Engineer: The target is a MerR family transcriptional regulator from Phyllobacteriaceae.

Target sequence: MDADIARVTSGTPVRRTAPKQLSYIRIGELAREFDVTLRTLRFYEDKGLLRPKRKGLTRLYSEKDRERLRIILRGRKIGFPLRDMKQILDLYGSTTVSAPQVRTFLQKAKKQMDWLEQQHKEIEEAAKELSDMVRDLRNRLGHDKPAFARQVTASN

Starting minibinder: SEQEARDELFEMMAEHLRRTVRFLRFLLVPILRQSGFSGEESREFLEELREMGRQAMRPPRELFAN

The predicted pose of the binder on its target:
Amino acid sequence: MDADIARVTSGTPVRRTAPKQLSYIRIGELAREFDVTLRTLRFYEDKGLLRPKRKGLTRLYSEKDRERLRIILRGRKIGFPLRDMKQILDLYGSTTVSAPQVRTFLQKAKKQMDWLEQQHKEIEEAAKELSDMVRDLRNRLGHDKPAFARQVTASN
Amino acid sequence: SEQEARDELFEMMAEHLRRTVRFLRFLLVPILRQSGFSGEESREFLEELREMGRQAMRPPRELFAN
């Protein structure tokens, strides 16, 4: 008797603090909350990045869907590829992830880091080429006497 | 100066790599916790990610200094 009364009392206030409507929202409300277009949300659904619940023709987005959208937007901000984000989000949403699946995650992370390093190398090379062009322009104008003048003079 | 511009470029690239590692860690920690890996297993996976960040943020070769 007393245990049943205590269970009912302790369970009731906690379960009723969040109305169900706040747990699910429609596409327009989600778009406003995250400051994205409806087209963007449909695009993420088409790519399998968002999977809203369907009630007839209406898309319903849960707190889990909001969390997924937060992850998508953060990844996009740093240039993370959408294809890799889908694979990672599938792991993130799984109830059980095995050690081989974690190793697959780490392999994709390594690929992304390697790709970024290669992009950074290309930027560094472009910056060096620009610096060389500026230095060459200054030499043609005769305003700057670079260290190479000693080598050229010795050759002549 | 040209050296100051290069230093700033390297710092921007390093910050980009740090943000990427932070994002990957942000994803990995809940995956490990949710799936019930041991503390030792989790440490090993997280250390592998941390090492990727350390390697990626090493100073470039002296190629641009040479």

Analyst: All structures here are computer models, and the binding effects are predicted from them rather than measured.

Engineer: Does the binder replacement L24F undermine what the starting design already does well?

Analyst: No, it is predicted to build on it. In the binder's first helix, leucine lies against target F80, F105 and A109. Phenylalanine keeps those partners and reaches Q112, although binder H16 loses a hydrogen bond to the target's I78 backbone. The larger ring probably fills this aromatic patch better. This mutant becomes the baseline.

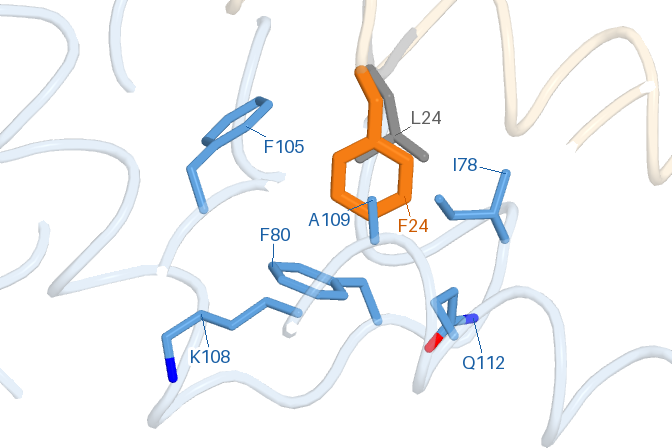
L24F beside target F80, F105, A109 and Q112, with the old side chain gray, the new one orange and target residues blue. Throughout, dashed lines are the polar contacts of just the one model drawn; the text follows the consensus of the predictions, so the two can differ.

Engineer: Rank M13N/F24Y against the baseline: which binds more strongly?

Analyst: The baseline is predicted to, so it stays. Binder M13 spans target H120, I123 and E124, whereas the shorter, polar asparagine reaches only H120. Tyrosine at binder position 24 trades target Q112 for I88 and brings a hydroxyl into largely nonpolar surroundings. Either replacement could be responsible.

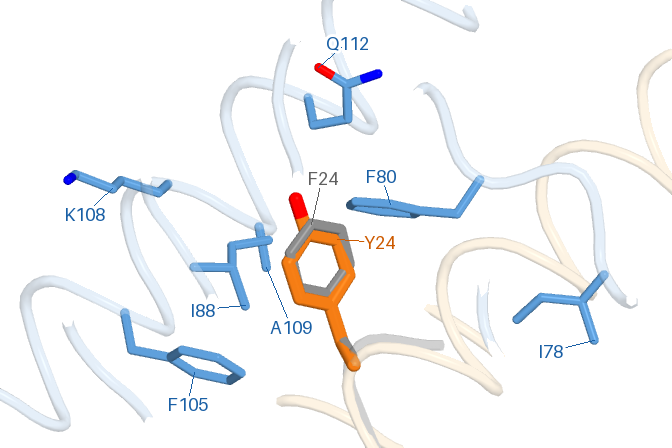
F24Y among target F80, I88, F105, A109 and Q112.

Engineer: Where does the H16R mutant land relative to the baseline?

Analyst: On par in predicted binding. Histidine, in the first helix, rests against target I78 and L116, while arginine only grazes W115 and L116. That suggests the histidine's contacts add little. The baseline keeps H16.

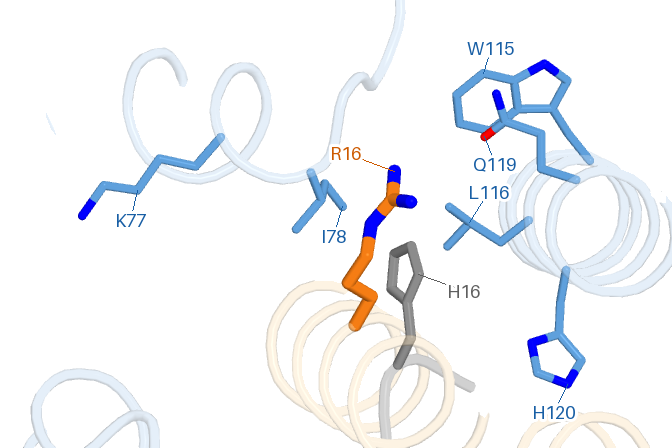
H16R near target I78, W115 and L116.

Engineer: What's the verdict on F23W/M52I?

Analyst: Favourable: predicted binding improves. Tryptophan retains phenylalanine's contacts with target I71, R74, G75, I78 and M85, adds F80, and donates a hydrogen bond to the I71 backbone, which phenylalanine's ring cannot do. In the binder's second helix, position 52 shifts from target L106, A109 and K110 to K110 and M113. Neither replacement can take the credit alone, and both enter the baseline.

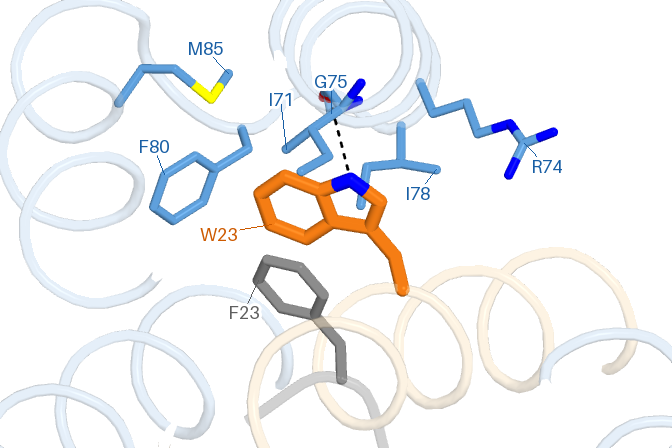
F23W with target I71, R74, G75, I78, F80 and M85.

Engineer: Does I31Q undermine what the baseline does well?

Analyst: Yes, severely, according to the prediction. Binder I31 nestles among target L91, Y92, V97 and F105. Glutamine forms a hydrogen bond to the Y92 backbone but loses L91 and F105, and nearby binder L27 and P30 also shed contacts. A hydrogen bond apparently cannot repay the loss of hydrophobic packing here. I31 stays.

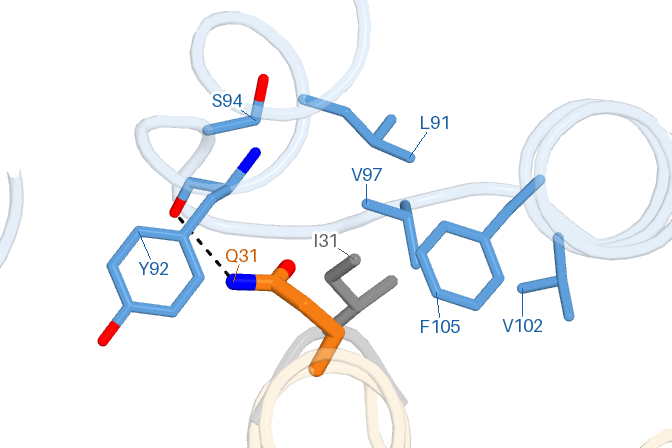
I31Q among target L91, Y92, V97 and F105.

Engineer: Which binds more strongly, L27H or the baseline?

Analyst: The baseline, by a wide predicted margin. Binder L27, a helical turn from I31, fits between target I71, I88, Y92 and F105. The mutant cannot be placed reliably, so its contacts are unknown, but a polar imidazole plausibly suits this greasy site poorly. Leucine is retained.

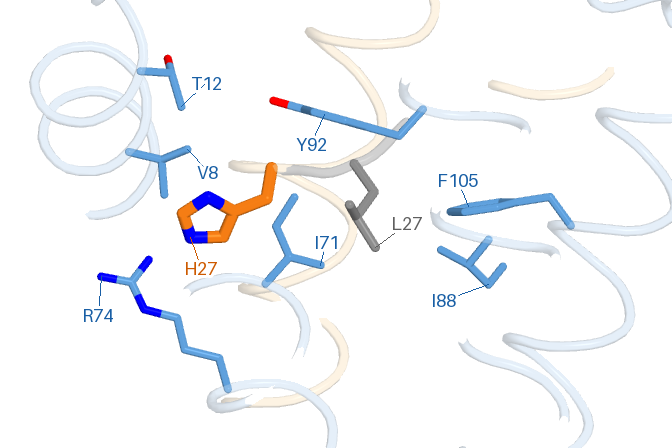
L27H laid onto the earlier design's pose, near target I71, I88, Y92 and F105.

Engineer: Where does A56G/N66A land?

Analyst: Level with the baseline in the prediction. Binder A56, in the second helix, touches target M113, while glycine, lacking the methyl group, only brushes E117. At the binder's tail, position 66 has no lasting contact as either residue. Neither replacement is carried forward.

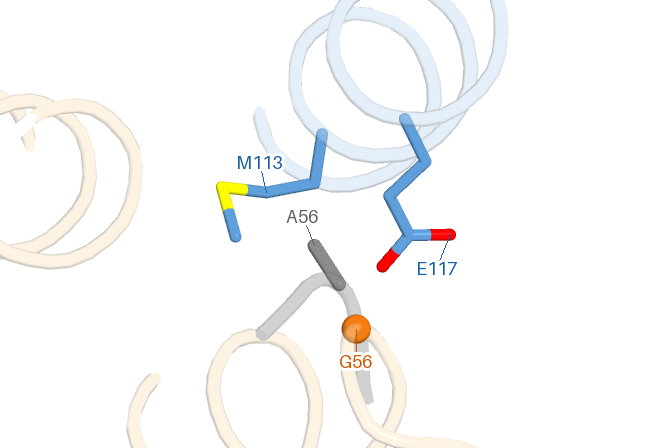
A56G beside target M113 and E117.

Engineer: What's the verdict on W23F/Q34N?

Analyst: Neutral, with predicted binding about unchanged. Phenylalanine gives up the hydrogen bond to target I71 but covers the same residues as tryptophan. Binder position 34 merely skims target Y92, S94 and T95 with either amide. This suggests the ring's packing matters more than its hydrogen bond, though the paired replacement leaves some doubt. The baseline stands.

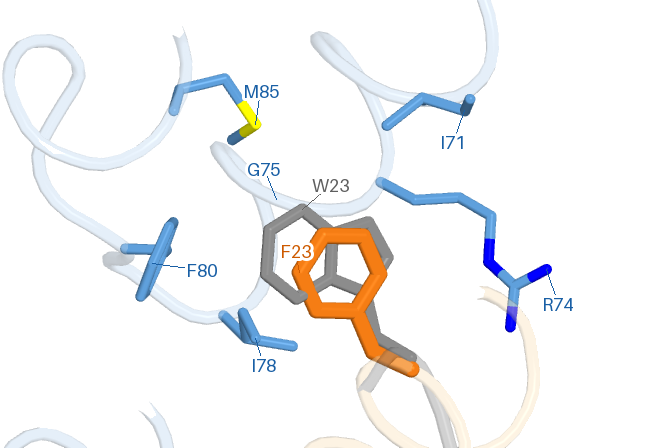
W23F with target I71, R74, I78, F80 and M85.

Engineer: Does P30A/F37L undermine the baseline's hold on the target?

Analyst: No, it is predicted to keep pace. Alanine touches target Y92 just as proline does. In the loop between the binder's helices, F37 covers target V97, S98, A99 and V102, while leucine reaches only A99. The contacts do not explain why that loss is tolerated. Neither replacement is adopted.

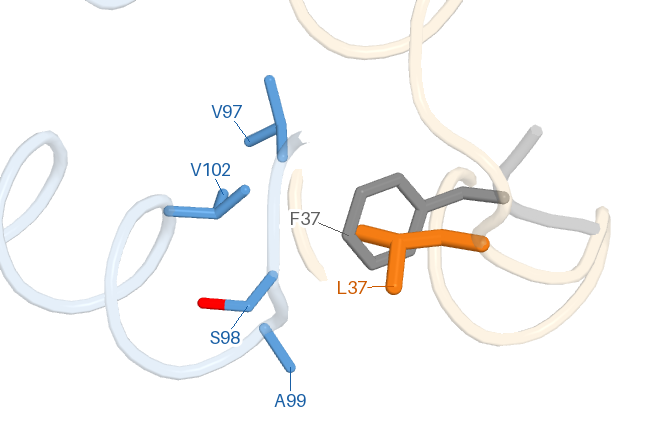
F37L beside target V97, S98, A99 and V102.

Engineer: How does L17I rank against the baseline?

Analyst: They look equivalent in modelled binding. Leucine, in the first helix, meets target M113, L116 and H120. Isoleucine branches closer to the backbone and keeps only M113. This position seems to tolerate a different hydrophobic shape, and L17 stays.

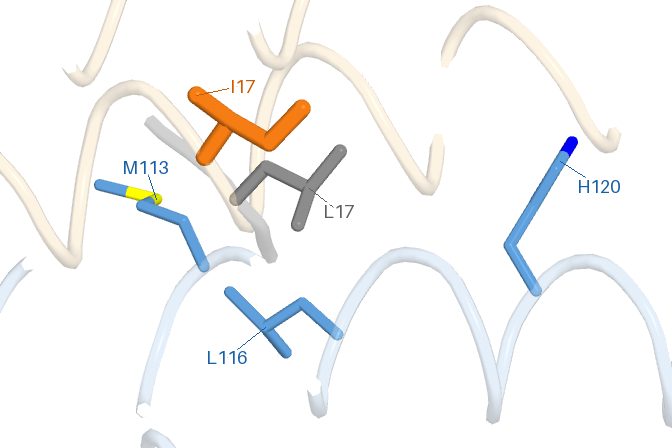
L17I near target M113, L116 and H120.

Engineer: Where does P60L land relative to the baseline?

Analyst: Above it in predicted binding. Proline in the second helix makes no consistent contact, whereas leucine reaches target H120. Leucine also restores a backbone NH, so it may steady the helix as well as add packing. The gain comes despite binder R6 and R19 approaching like charges on target K128 and K77, respectively. P60L joins the baseline.

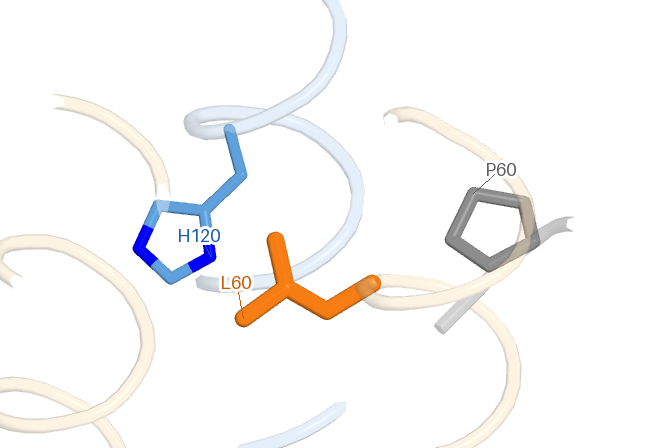
P60L beside target H120, with the old binder laid onto the new pose.

Engineer: What's the verdict on M13L/I52M?

Analyst: Neutral; computed binding is much the same. Leucine preserves binder M13's contacts with target H120 and I123. Methionine at binder position 52 keeps target L106 and K110 and exchanges M113 for A109. Both replacements conserve hydrophobic bulk, which may be why little changes. Neither is kept.

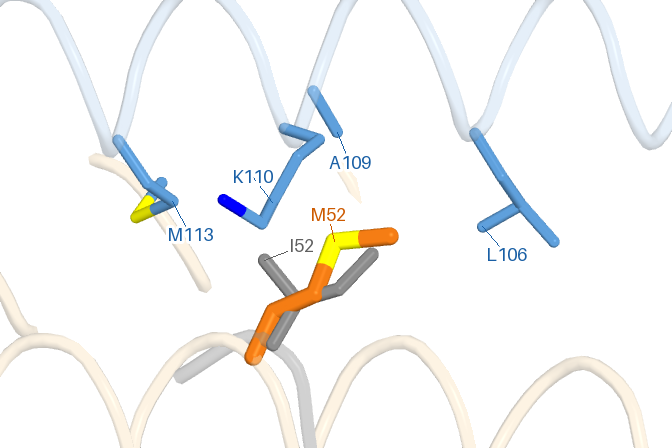
I52M among target L106, A109, K110 and M113.

Engineer: Does W23Y undermine what the baseline does well?

Analyst: Yes, predicted binding weakens. Tyrosine still forms a hydrogen bond to the target's I71 backbone but no longer reaches M85, and binder H16 loses target I78. Since phenylalanine is tolerated here, smaller size alone is an unlikely cause. The hydroxyl may instead make the ring sit less comfortably. W23 remains.

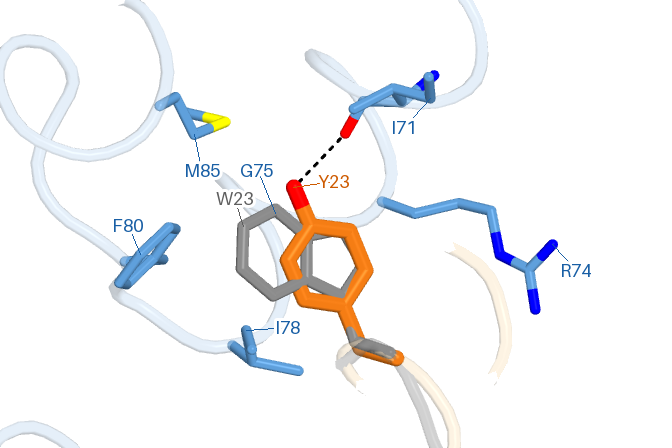
W23Y with target I71, I78, F80 and M85.

Engineer: Rank P59G against the baseline: which is stronger?

Analyst: Neither, as far as the prediction shows. Binder P59, in the second helix, leans on target E117, which glycine hardly reaches. A small nonpolar contact with a charged side chain probably contributes little. The baseline is unchanged.

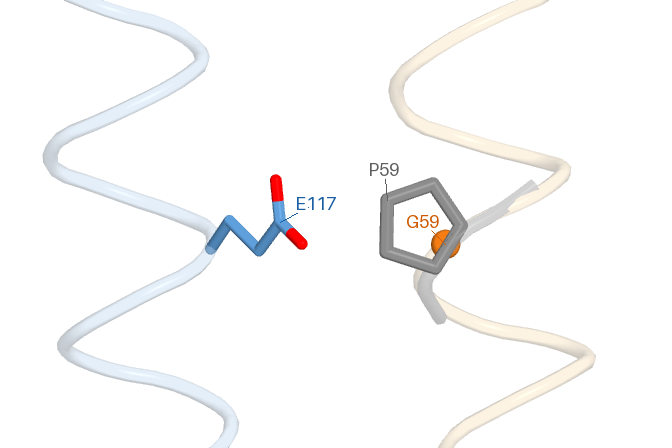
P59G beside target E117.

Engineer: Where does L27K/I31P land?

Analyst: Far below the baseline in predicted binding, so it is set aside. Binder L27 and I31 share target Y92 and F105 within a hydrophobic patch. No dependable bound arrangement emerges for the mutant. Lysine would bring a charge into that patch and proline could distort the first helix, but their effects cannot be separated.

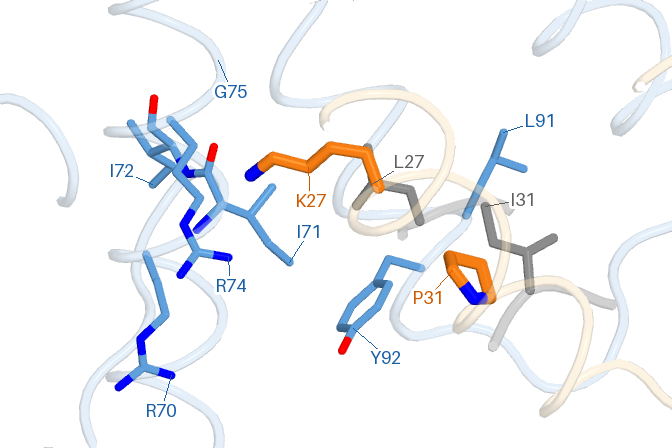
L27K/I31P laid onto the earlier design's pose, near target I71, R74, L91 and Y92.

Engineer: What's the verdict on F24Q?

Analyst: Unfavourable, with much weaker predicted binding. Binder F24 contacts target F80, F105, K108, A109 and Q112, while the mutant's placement is too uncertain to describe. A flexible, polar amide probably cannot stand in for a ring nestled against other rings. F24 is retained.

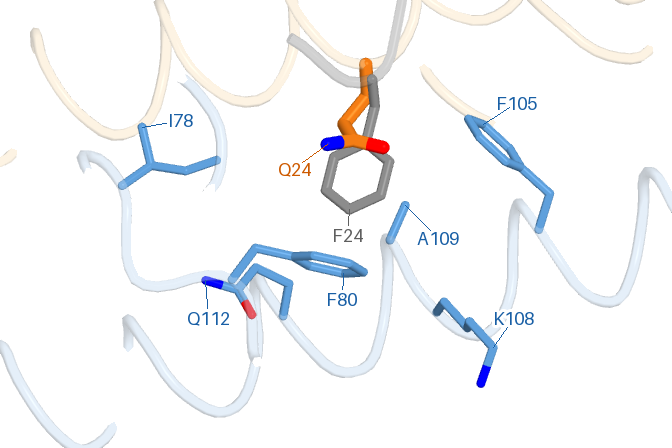
F24Q laid onto the earlier design's pose, among target F80, F105, K108, A109 and Q112.

Engineer: Which design comes out best overall?

Analyst: The one carrying F23W/L24F/M52I/P60L. It is predicted to bind far better than the start, with a confidently modelled interface.

Its sequence: SEQEARDELFEMMAEHLRRTVRWFRFLLVPILRQSGFSGEESREFLEELREIGRQAMRPLRELFAN

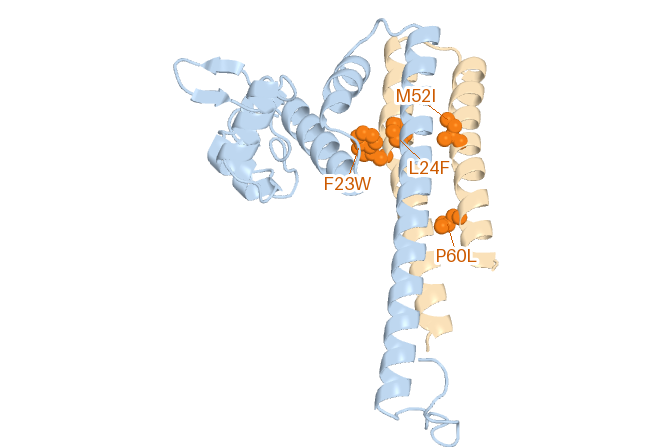
The final complex, with the target pale blue, the binder pale orange and the side chains of F23W/L24F/M52I/P60L as orange spheres.

Engineer: What does this target want from a binder?

Analyst: The predictions favour a hydrophobic face on the binder's first helix, carried by positions 23, 24, 27 and 31. Position 23 suits tryptophan, or apparently phenylalanine, against target I71, I78 and M85. Binder position 24 does best with phenylalanine beside target F80 and F105. Binder L27 and I31 supply aliphatic side chains around target Y92 and F105.

On the binder's second helix, the predictions favour leucine over proline at 60, facing target H120, while 52 seems to accept isoleucine or methionine. Binder positions 16, 17, 30, 34, 37, 56, 59 and 66 tolerate the replacements tried, without a gain.

They argue against tyrosine at binder position 23 and, less conclusively because the replacements come together, against tyrosine at 24 or asparagine at 13. Above all, they favour keeping polar or charged side chains out of 24, 27 and 31, even where one offers a new hydrogen bond.